Designing a minibinder against a Bacillaceae phosphoesterase

How can a small helical protein hold on to a surface that is rich in positive charge and made largely of loops? The site on this Bacillaceae phosphoesterase presents arginines and a lysine alongside histidines, an asparagine and a methionine. Charged groups need polar partners to replace the water they lose, while hydrocarbon surfaces need a close fit.

Target sequence: MPRVLIISDSHGLTKEVRALKDHYQDQVEQLIHCGDSELDYQDDAMKGYHRVAGNCDYDAEYPEEASFTVAGVNFFVAHGHMDNVKMSLTPITYRASERDANIICHGHSHLAAATKVGDQLVINPGSIRLPRGRREETYAILDWDEDGLYHVHFYQLNGNEVTDLAMTTRLD

Starting binder, 63 residues: MTAEEIIRDFKEQHGNSLAAAMAFALQRMQAHMEEHGLEAGDKYVDELEAQIDEDYLYPERNQ

Predicted complex (target, then binder):
């Protein structure tokens, strides 16, 4: 069962970003950082993540978006600050559709959520440093099977699951 | 008005629902964004959301 680690909005946290990579890298197909790391693109903690620029990232090496395929599933990653994600998911879903992506990973709002929009799954892992609207700092794990059943789980840095954020959905 | 005054007034009038407060912040963001642009609206709502967290999630810190 393919799995992906999704983190975002780490705002200068270095040890924690590295620790999540070290813990998960042999358990997941891909590592994703949705922006606002405030670390240099070449920082060792960030190596191995698909990583994009947030509004607090000034290193020009960061791409504004990333898209890729994982076990036959197409992903779109963007921070969301230029897509107005606090007000609407519609703009970022249109950009993802231009890349034929069904999984959208973003950040910016620091609001952890998994949302189905039509045949797309939109995931904000929240912030591992500065959660908004909740006390818990979070990251997300996405896994899916060959039948197109997707599971999103959210965890605190200590590994405790934030169970009320979990989501299971189909995308067909 | 400051974020503190705005959110305290809302809480006094409309109660302790975090979801309602966040929705209110988004309405204010929309108005601010229409007048001053996306970046200004984003910064404005961030101040309100931080205050909502303080007043609704961490009320013990305001004692």
């Amino acid at each position: 069962m393919p799995r992906v680690l999704i983190i975002s909005d780490s705002h200068g946290l270095t040890k924690e970003v590295r620790a999540l990579k070290d813990h998960y890298q042999d358990q997941v197909e891909q590592l994703i950082h949705c922006g606002d790391s405030e670390l240099d693109y070449q920082d060792d903690a960030m190596k191995g993540y698909h990583r994009v620029a947030g509004n607090c990232d000034y290193d020009a090496e960061y791409p504004e978006e990333a898209s890729f395929t994982v076990a036959g599933v197409n992903f779109f990653v963007a921070h969301g600050h230029m897509d107005n994600v606090k007000m609407s998911l519609t703009p970022i879903t249109y950009r993802a559709s231009e890349r034929d992506a069904n999984i959208i990973c973003h950040g910016h709002s620091h609001l952890a959520a998994a949302t189905k929009v039509g045949d797309q799954l939109v995931i904000n892992p929240g912030s591992i440093r500065l959660p908004r609207g909740r006390r818990e700092e979070t990251y997300a794990i996405l896994d899916w099977d060959e039948d197109g059943l997707y599971h999103v789980h959210f965890y605190q840095l200590n590994g405790n699951e934030v169970t009320d954020l979990a989501m299971t959905t189909r995308l067909d | 008005m400051t974020a503190e005054e705005i959110i305290r007034d809302f809480k006094e009038q409309h109660g302790n629902s975090l979801a309602a407060a966040m929705a209110f912040a988004l309405q204010r963001m929309q108005a601010h964004m229409e007048e001053h642009g996306l970046e200004a609206g984003d910064k404005y709502v961030d101040e309100l959301e931080a205050q909502i967290d303080e007043d609704y999630l961490y009320p013990e810190r305001n004692q």

All structures and outcomes here are computed, and none has been confirmed by experiment.

The binder's second helix lies against target Lys86 and Met87, and its third runs from target Asn84 to the loop bearing Arg132 through Arg135. Every mutation is in the binder, and each round is compared with the parent sequence, the best design so far.

Round 1. Do D42F, D53F and L57M together increase binding, decrease it or leave it unchanged?

Prediction: Decreased, by a large margin. The variant cannot be placed reliably on the target. In the parent's third helix, Asp42 forms a salt bridge with target Lys86 and a hydrogen bond with His108, Asp53 pairs with target Arg132, and Leu57 rests on the same loop. Phenylalanine cannot replace either charge pair, a plausible cause, though the mutations are not separated here.

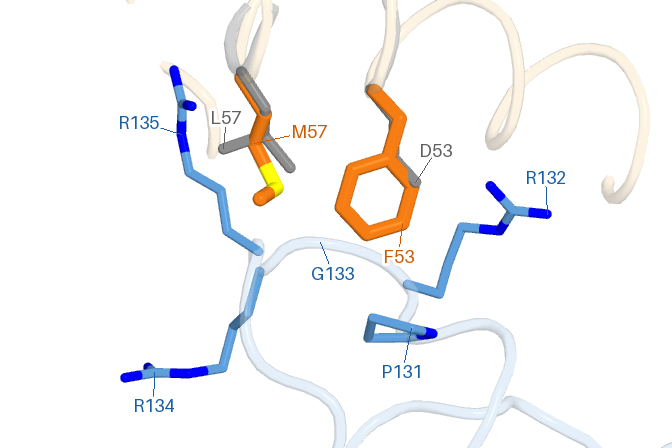
L57M and D53F overlaid on the parent's pose near target Pro131 through Arg135, with old side chains gray, new ones orange and target residues blue. Throughout, dashed lines are the polar contacts of just the one model drawn; only those that persist from model to model count as bonds in the text.

Round 2. What word describes the binding consequence of D46V, A50G and L57A?

Prediction: Decline, and a steep one. No dependable binding position emerges. Valine removes the charge that pairs Asp46 with target Arg132, and alanine shortens the side chain lying on target Gly133 and Arg134. Ala50 only grazes Arg132, but glycine may loosen the third helix. Any of these could contribute.

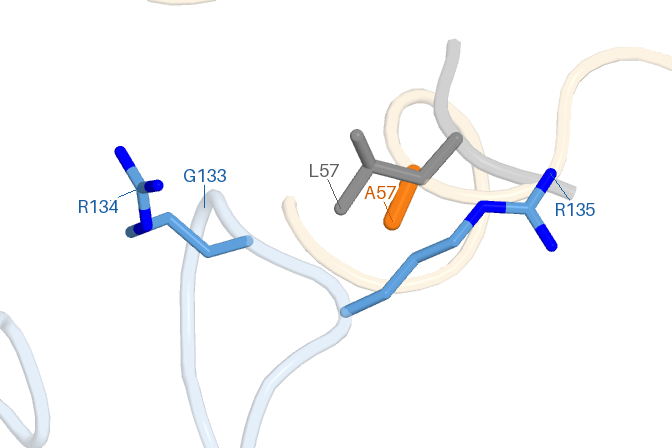
L57A overlaid on the parent's pose beside target Gly133, Arg134 and Arg135.

Round 3. Can I order D53L without worrying about losing binding?

Prediction: No, binding likely drops sharply. The arrangement of the complex becomes uncertain. Asp53 both pairs with target Arg132 and accepts a hydrogen bond from the Gly133 backbone. Leucine is similar in shape but can do neither, which suggests that the carboxylate is what matters.

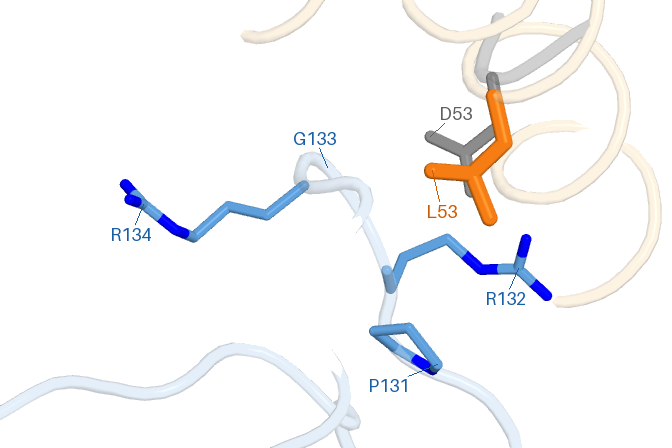
D53L overlaid on the parent's pose near target Pro131 through Arg134.

Round 4. Is the L57M variant a stronger binder?

Prediction: No, it is expected to be much weaker. Like leucine, Met57 lies against target Gly133 and Arg134 and keeps a backbone hydrogen bond to Arg135. It even adds packing against Arg135, so the contacts do not explain the loss. This mutation alone is costly, which means round 1 cannot simply be blamed on its phenylalanines.

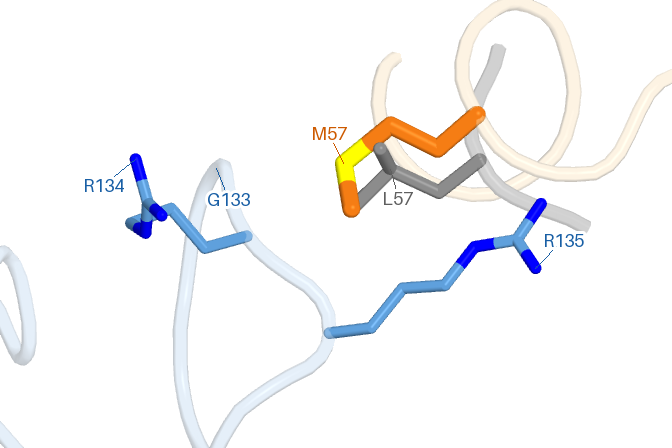
L57M beside target Gly133, Arg134 and Arg135.

Round 5. Does E60Y raise binding, lower it or leave it unchanged?

Prediction: Lowered. Glu60, in the binder's tail, forms a salt bridge with target Arg135, whereas tyrosine hardly reaches that residue. Binder Asp53 gains packing against target Arg132, but this apparently does not make up for the missing charge pair.

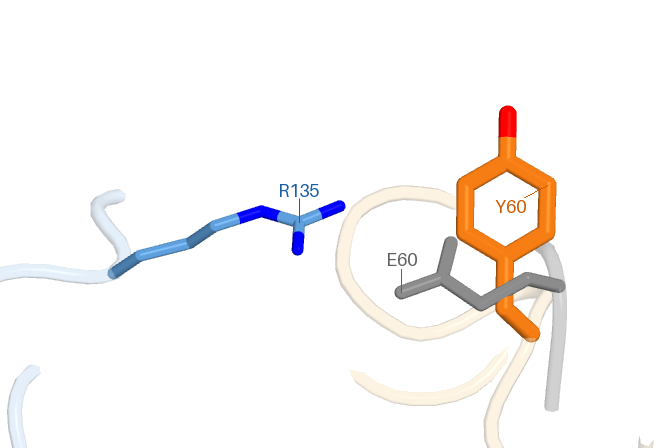
E60Y beside target Arg135.

Round 6. What do L38P, D42Q and Y58W do to binding?

Prediction: Decline, on a large scale. The binder finds no convincing placement. Leu38 sits against target Asn84, and proline there may distort the third helix. Glutamine lacks the charge that Asp42 offers target Lys86, and tryptophan enlarges the ring resting on target Arg135. Their separate effects are unknown.

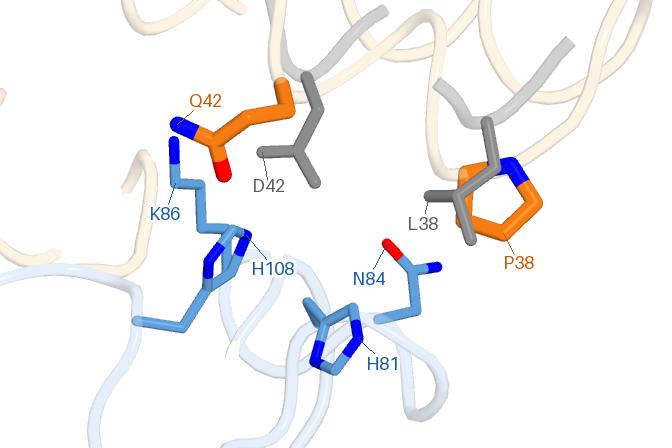
D42Q and L38P overlaid on the parent's pose near target His81, Asn84, Lys86 and His108.

Round 7. Can I order M29D and expect to keep binding?

Prediction: No, binding likely falls a long way. The modelled complex is no longer trustworthy. Met29, in the second helix, lies against target Lys86 and Met87. An acid near a lysine may look attractive, but aspartate is short and costly to bury, and it probably cannot replace this nonpolar contact.

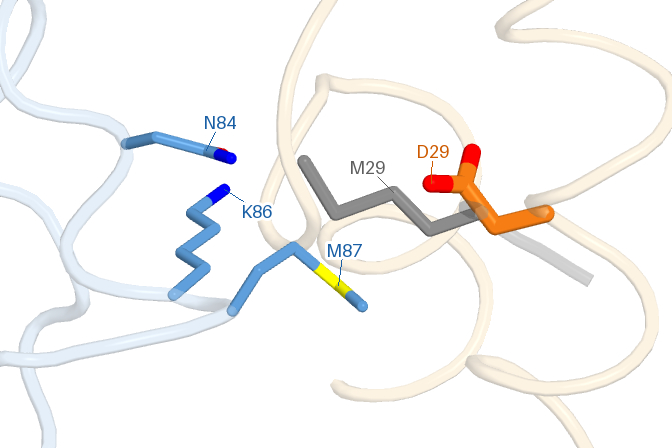
M29D overlaid on the parent's pose near target Asn84, Lys86 and Met87.

Round 8. Does the Y58M variant bind more strongly?

Prediction: No, far more weakly. Tyr58, just beyond the third helix, rests on target Arg135, while methionine makes no lasting contact with the target. Binder Glu49 also loses its packing against target Arg132. An aromatic face suits arginine's flat, charged end, and a flexible chain seems a poor substitute.

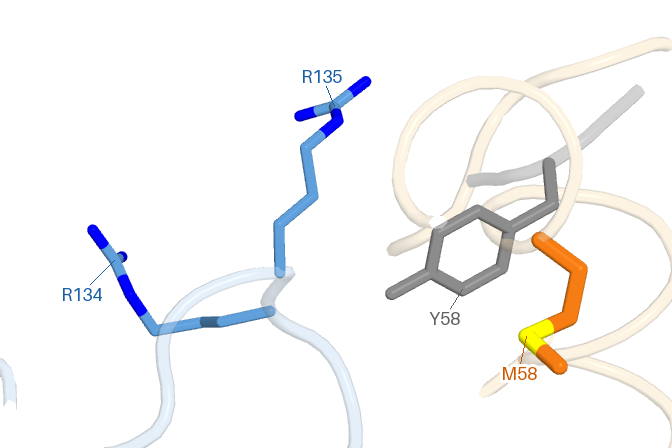
Y58M beside target Arg134 and Arg135.

Round 9. With M22F, L26F and L38F, is binding increased, decreased or unchanged?

Prediction: Increased. Met22, in the second helix, only brushes target Arg132 and Gly133, whereas Phe22 packs against both. Phe26 and Phe38 keep the leucines' contacts with target Met87 and Asn84, respectively. Binder Asp42 gains a backbone hydrogen bond with target Lys86 and Asp53 gains packing on Arg132, while binder Val45 loses its contact with Lys86. The rings may fill the interface better, although no single one can take the credit. All three enter the parent sequence.

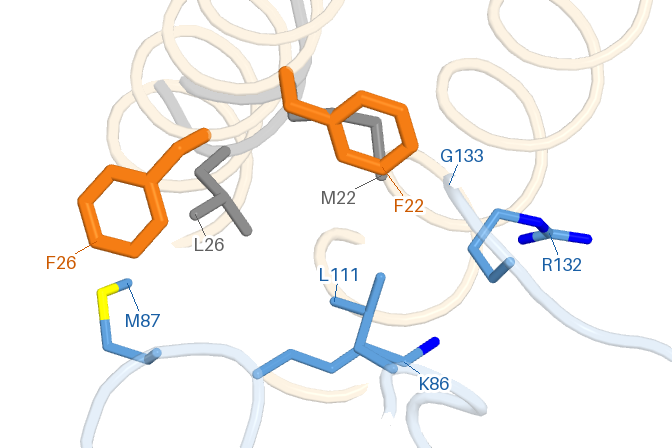
M22F and L26F with target Lys86, Met87, Leu111, Arg132 and Gly133.

Round 10. Which word sums up the effect of M33L, F38R and E49A on binding?

Prediction: Decline, a severe one. No reliable complex forms in the model. Met33 makes only glancing contact with target Asn84 and Met87, so leucine's effect is hard to judge. Arginine replaces the ring on Asn84 with a positive charge near an already basic site, and alanine removes the salt bridge that Glu49 now makes with target Arg132. Both charge changes are plausible causes.

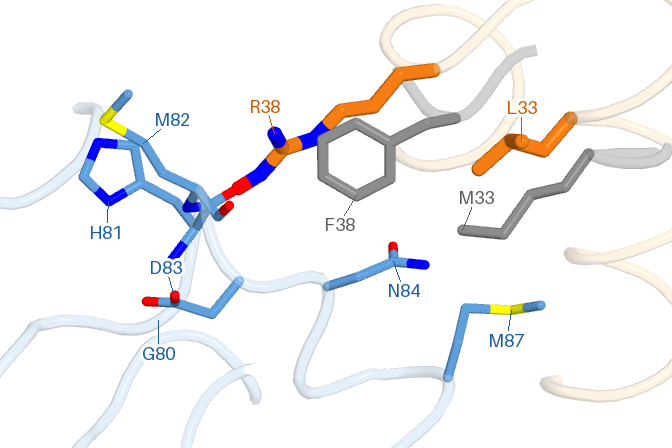
F38R and M33L near target Gly80 through Asn84 and Met87.

Round 11. Is F38M safe to order without losing binding?

Prediction: Yes, binding should improve. Met38 packs against target Asn84 as phenylalanine does, and binder Met33 now settles against Asn84 too. The slimmer, more flexible side chain may leave room for its neighbor. The gain in round 9 therefore need not come from a ring at position 38. F38M joins the parent sequence.

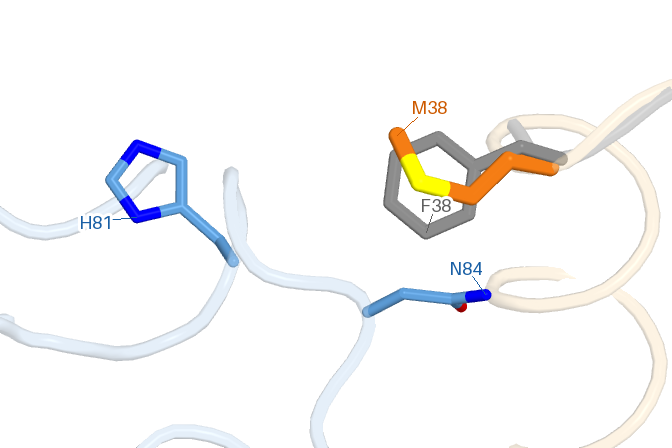
F38M beside target His81 and Asn84.

Round 12. Is the F26G variant a stronger binder?

Prediction: No, it should be far weaker. Phe26 covers target Met87, which glycine scarcely meets, and binder Met33 loses its packing against target Asn84. Removing the side chain probably leaves a hydrophobic gap and may also destabilize the second helix.

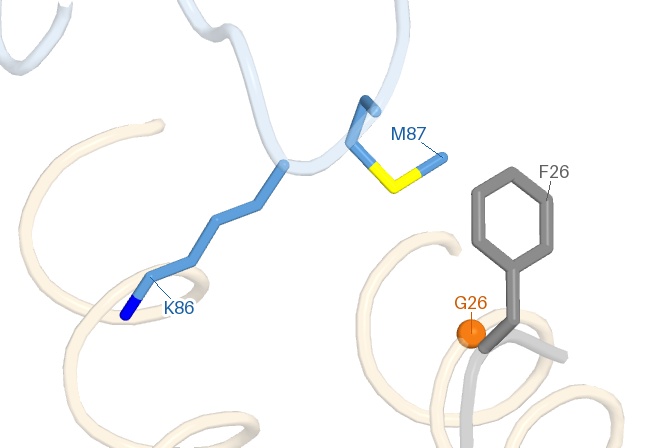
F26G beside target Lys86 and Met87.

Round 13. Does M29I increase binding, decrease it or make no difference?

Prediction: Decreased, greatly. The binder's position on the target becomes doubtful. Isoleucine is hydrophobic like Met29, but it is shorter and branches next to the backbone. Together with M29D, this suggests that fitting against target Lys86 and Met87 takes the right reach and shape as well as nonpolar character.

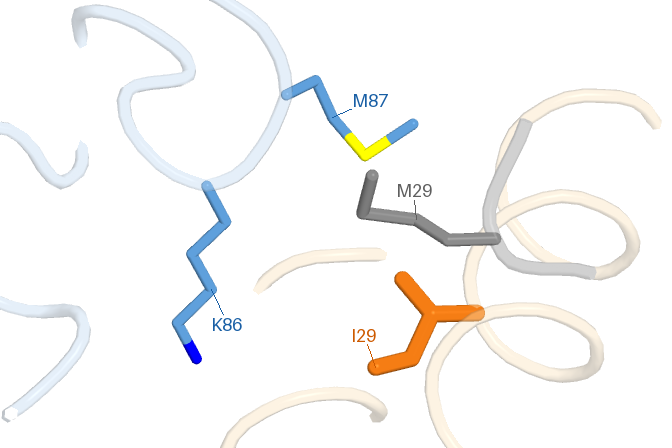
M29I beside target Lys86 and Met87.

Round 14. What is the verdict on binding for E49K?

Prediction: Decline, by a wide margin. The model yields no credible placement. Glu49, in the third helix, lies against target Arg132 and forms a salt bridge with it. Lysine reverses the charge, probably turning attraction into repulsion.

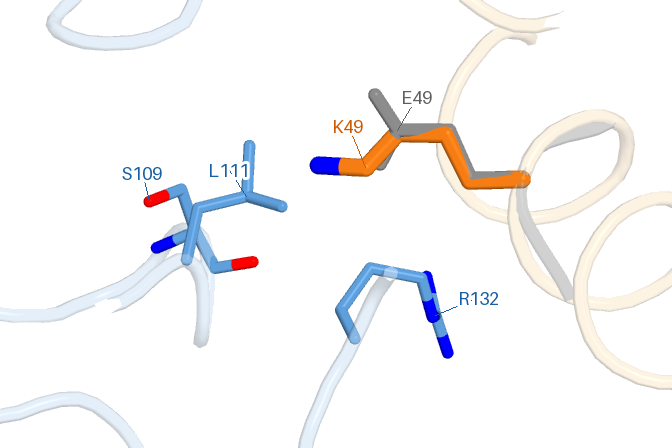
E49K overlaid on the parent's pose near target Ser109, Leu111 and Arg132.

Round 15. Can I order M1Q, L18Y and M33K together without risking binding?

Prediction: No, binding likely drops heavily. How the variant would sit on the target is unclear. Met1, at the binder's tip, has no stable target contact, and Leu18 only skims target Gly133. Met33 now packs against target Asn84 and Met87, so a charged lysine there is a reasonable suspect, but the larger Tyr18 could also interfere.

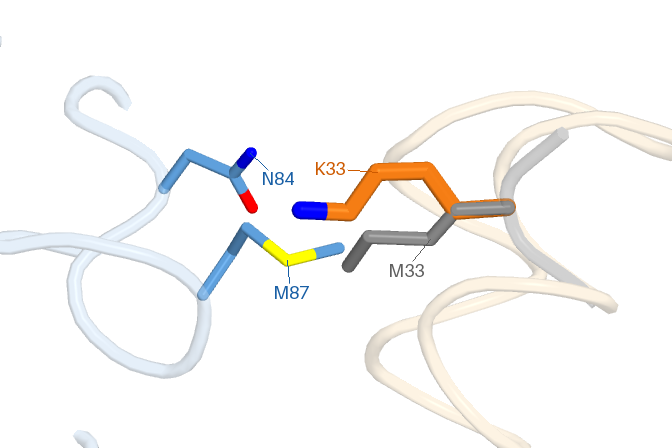
M33K overlaid on the parent's pose near target Asn84 and Met87.

Round 16. Does L18W make a stronger binder?

Prediction: No, a much weaker one. Again the complex cannot be modelled with confidence. The faint contact between Leu18 and target Gly133 hardly explains so large a loss. Tryptophan may crowd the loop or disturb the binder's own fold, which also keeps Tyr18 under suspicion in round 15.

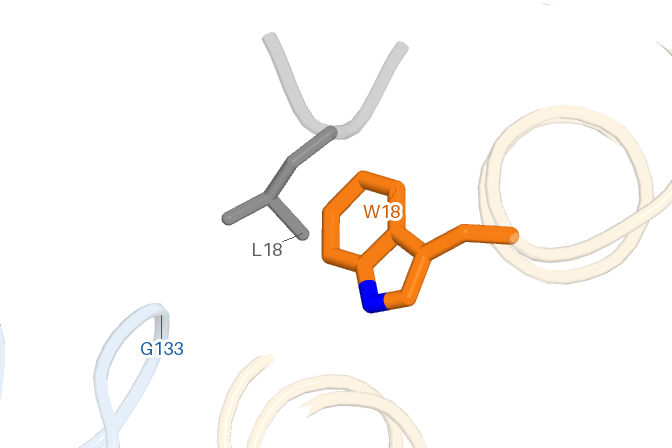
L18W overlaid on the parent's pose beside target Gly133.

Round 17. Do M29Y, A40E and A50E strengthen binding, weaken it or leave it unchanged?

Prediction: Weakened, substantially. Tyr29 keeps methionine's contacts with target Lys86 and Met87 and adds a hydrogen bond to Asn84. However, binder Asp42 loses its salt bridge and backbone hydrogen bond with Lys86, and binder Met33 loses its packing on Asn84. Like the alanines they replace, Glu40 stays clear of the target and Glu50 only grazes Arg132. The bulky tyrosine may displace its neighbors, though it is not tested alone.

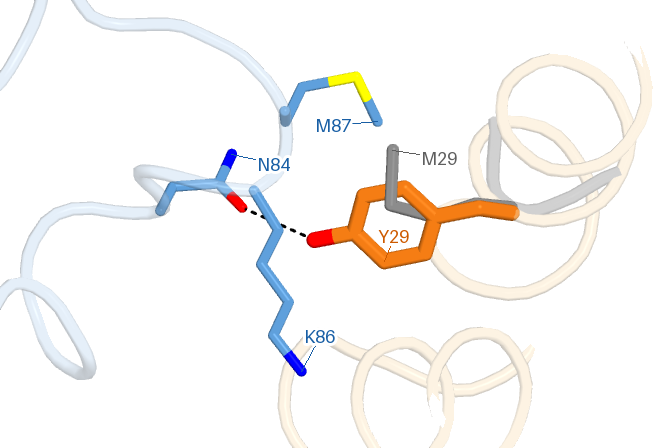
M29Y beside target Asn84, Lys86 and Met87.

Round 18. What verdict describes binding after F26Q, D46E and E49D?

Prediction: Decline, and a large one. No well-supported complex results. Glutamine puts a polar group where Phe26 covers target Met87. The other mutations keep their negative charges but alter their reach toward target Arg132. Lost packing, shifted salt bridges or both could be responsible.

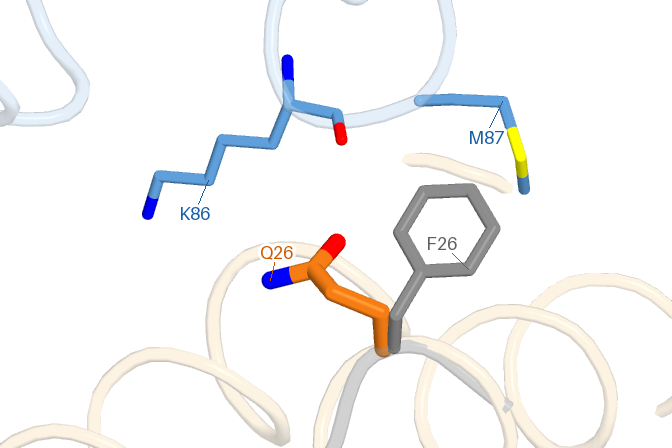
F26Q overlaid on the parent's pose near target Lys86 and Met87.

The best design overall comes from round 11 and carries M22F, L26F and L38M relative to the start. It is predicted to bind better than the starting binder, and its interface is modelled with confidence.

Final sequence: MTAEEIIRDFKEQHGNSLAAAFAFAFQRMQAHMEEHGMEAGDKYVDELEAQIDEDYLYPERNQ

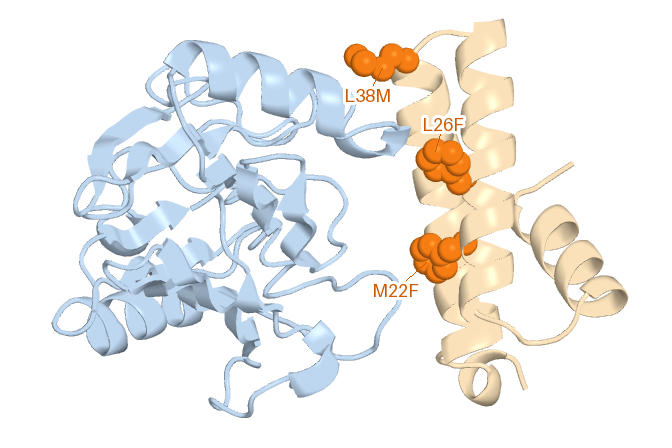
The whole final complex, with the target pale blue, the binder pale orange and the side chains that differ from the start as orange spheres.

For this target, the predictions favor acidic side chains placed to meet its basic ones. Binder Asp42 serves target Lys86 and His108, Asp46, Glu49 and Asp53 surround target Arg132, and Glu60 meets target Arg135. Single mutations support the acids at positions 49, 53 and 60, while the case for 42 and 46 rests on contacts and combined mutations.

They also favor closely fitted hydrophobic side chains. Binder Phe26, Met29, Met33 and Met38 cover the patch formed by target Asn84, Lys86 and Met87, with methionine preferred to phenylalanine at 38 and to isoleucine or aspartate at 29. Along the target's arginine loop, the favored design has phenylalanine at binder position 22, leucine at 57 and tyrosine at 58.

The predictions argue against removing or reversing the interface acids, putting charge into the hydrophobic patch, stripping the side chain from position 26 or placing tryptophan at 18. Even mild-looking swaps such as L57M and M29I are costly in the model, so each position appears to need the right shape as well as the right chemistry.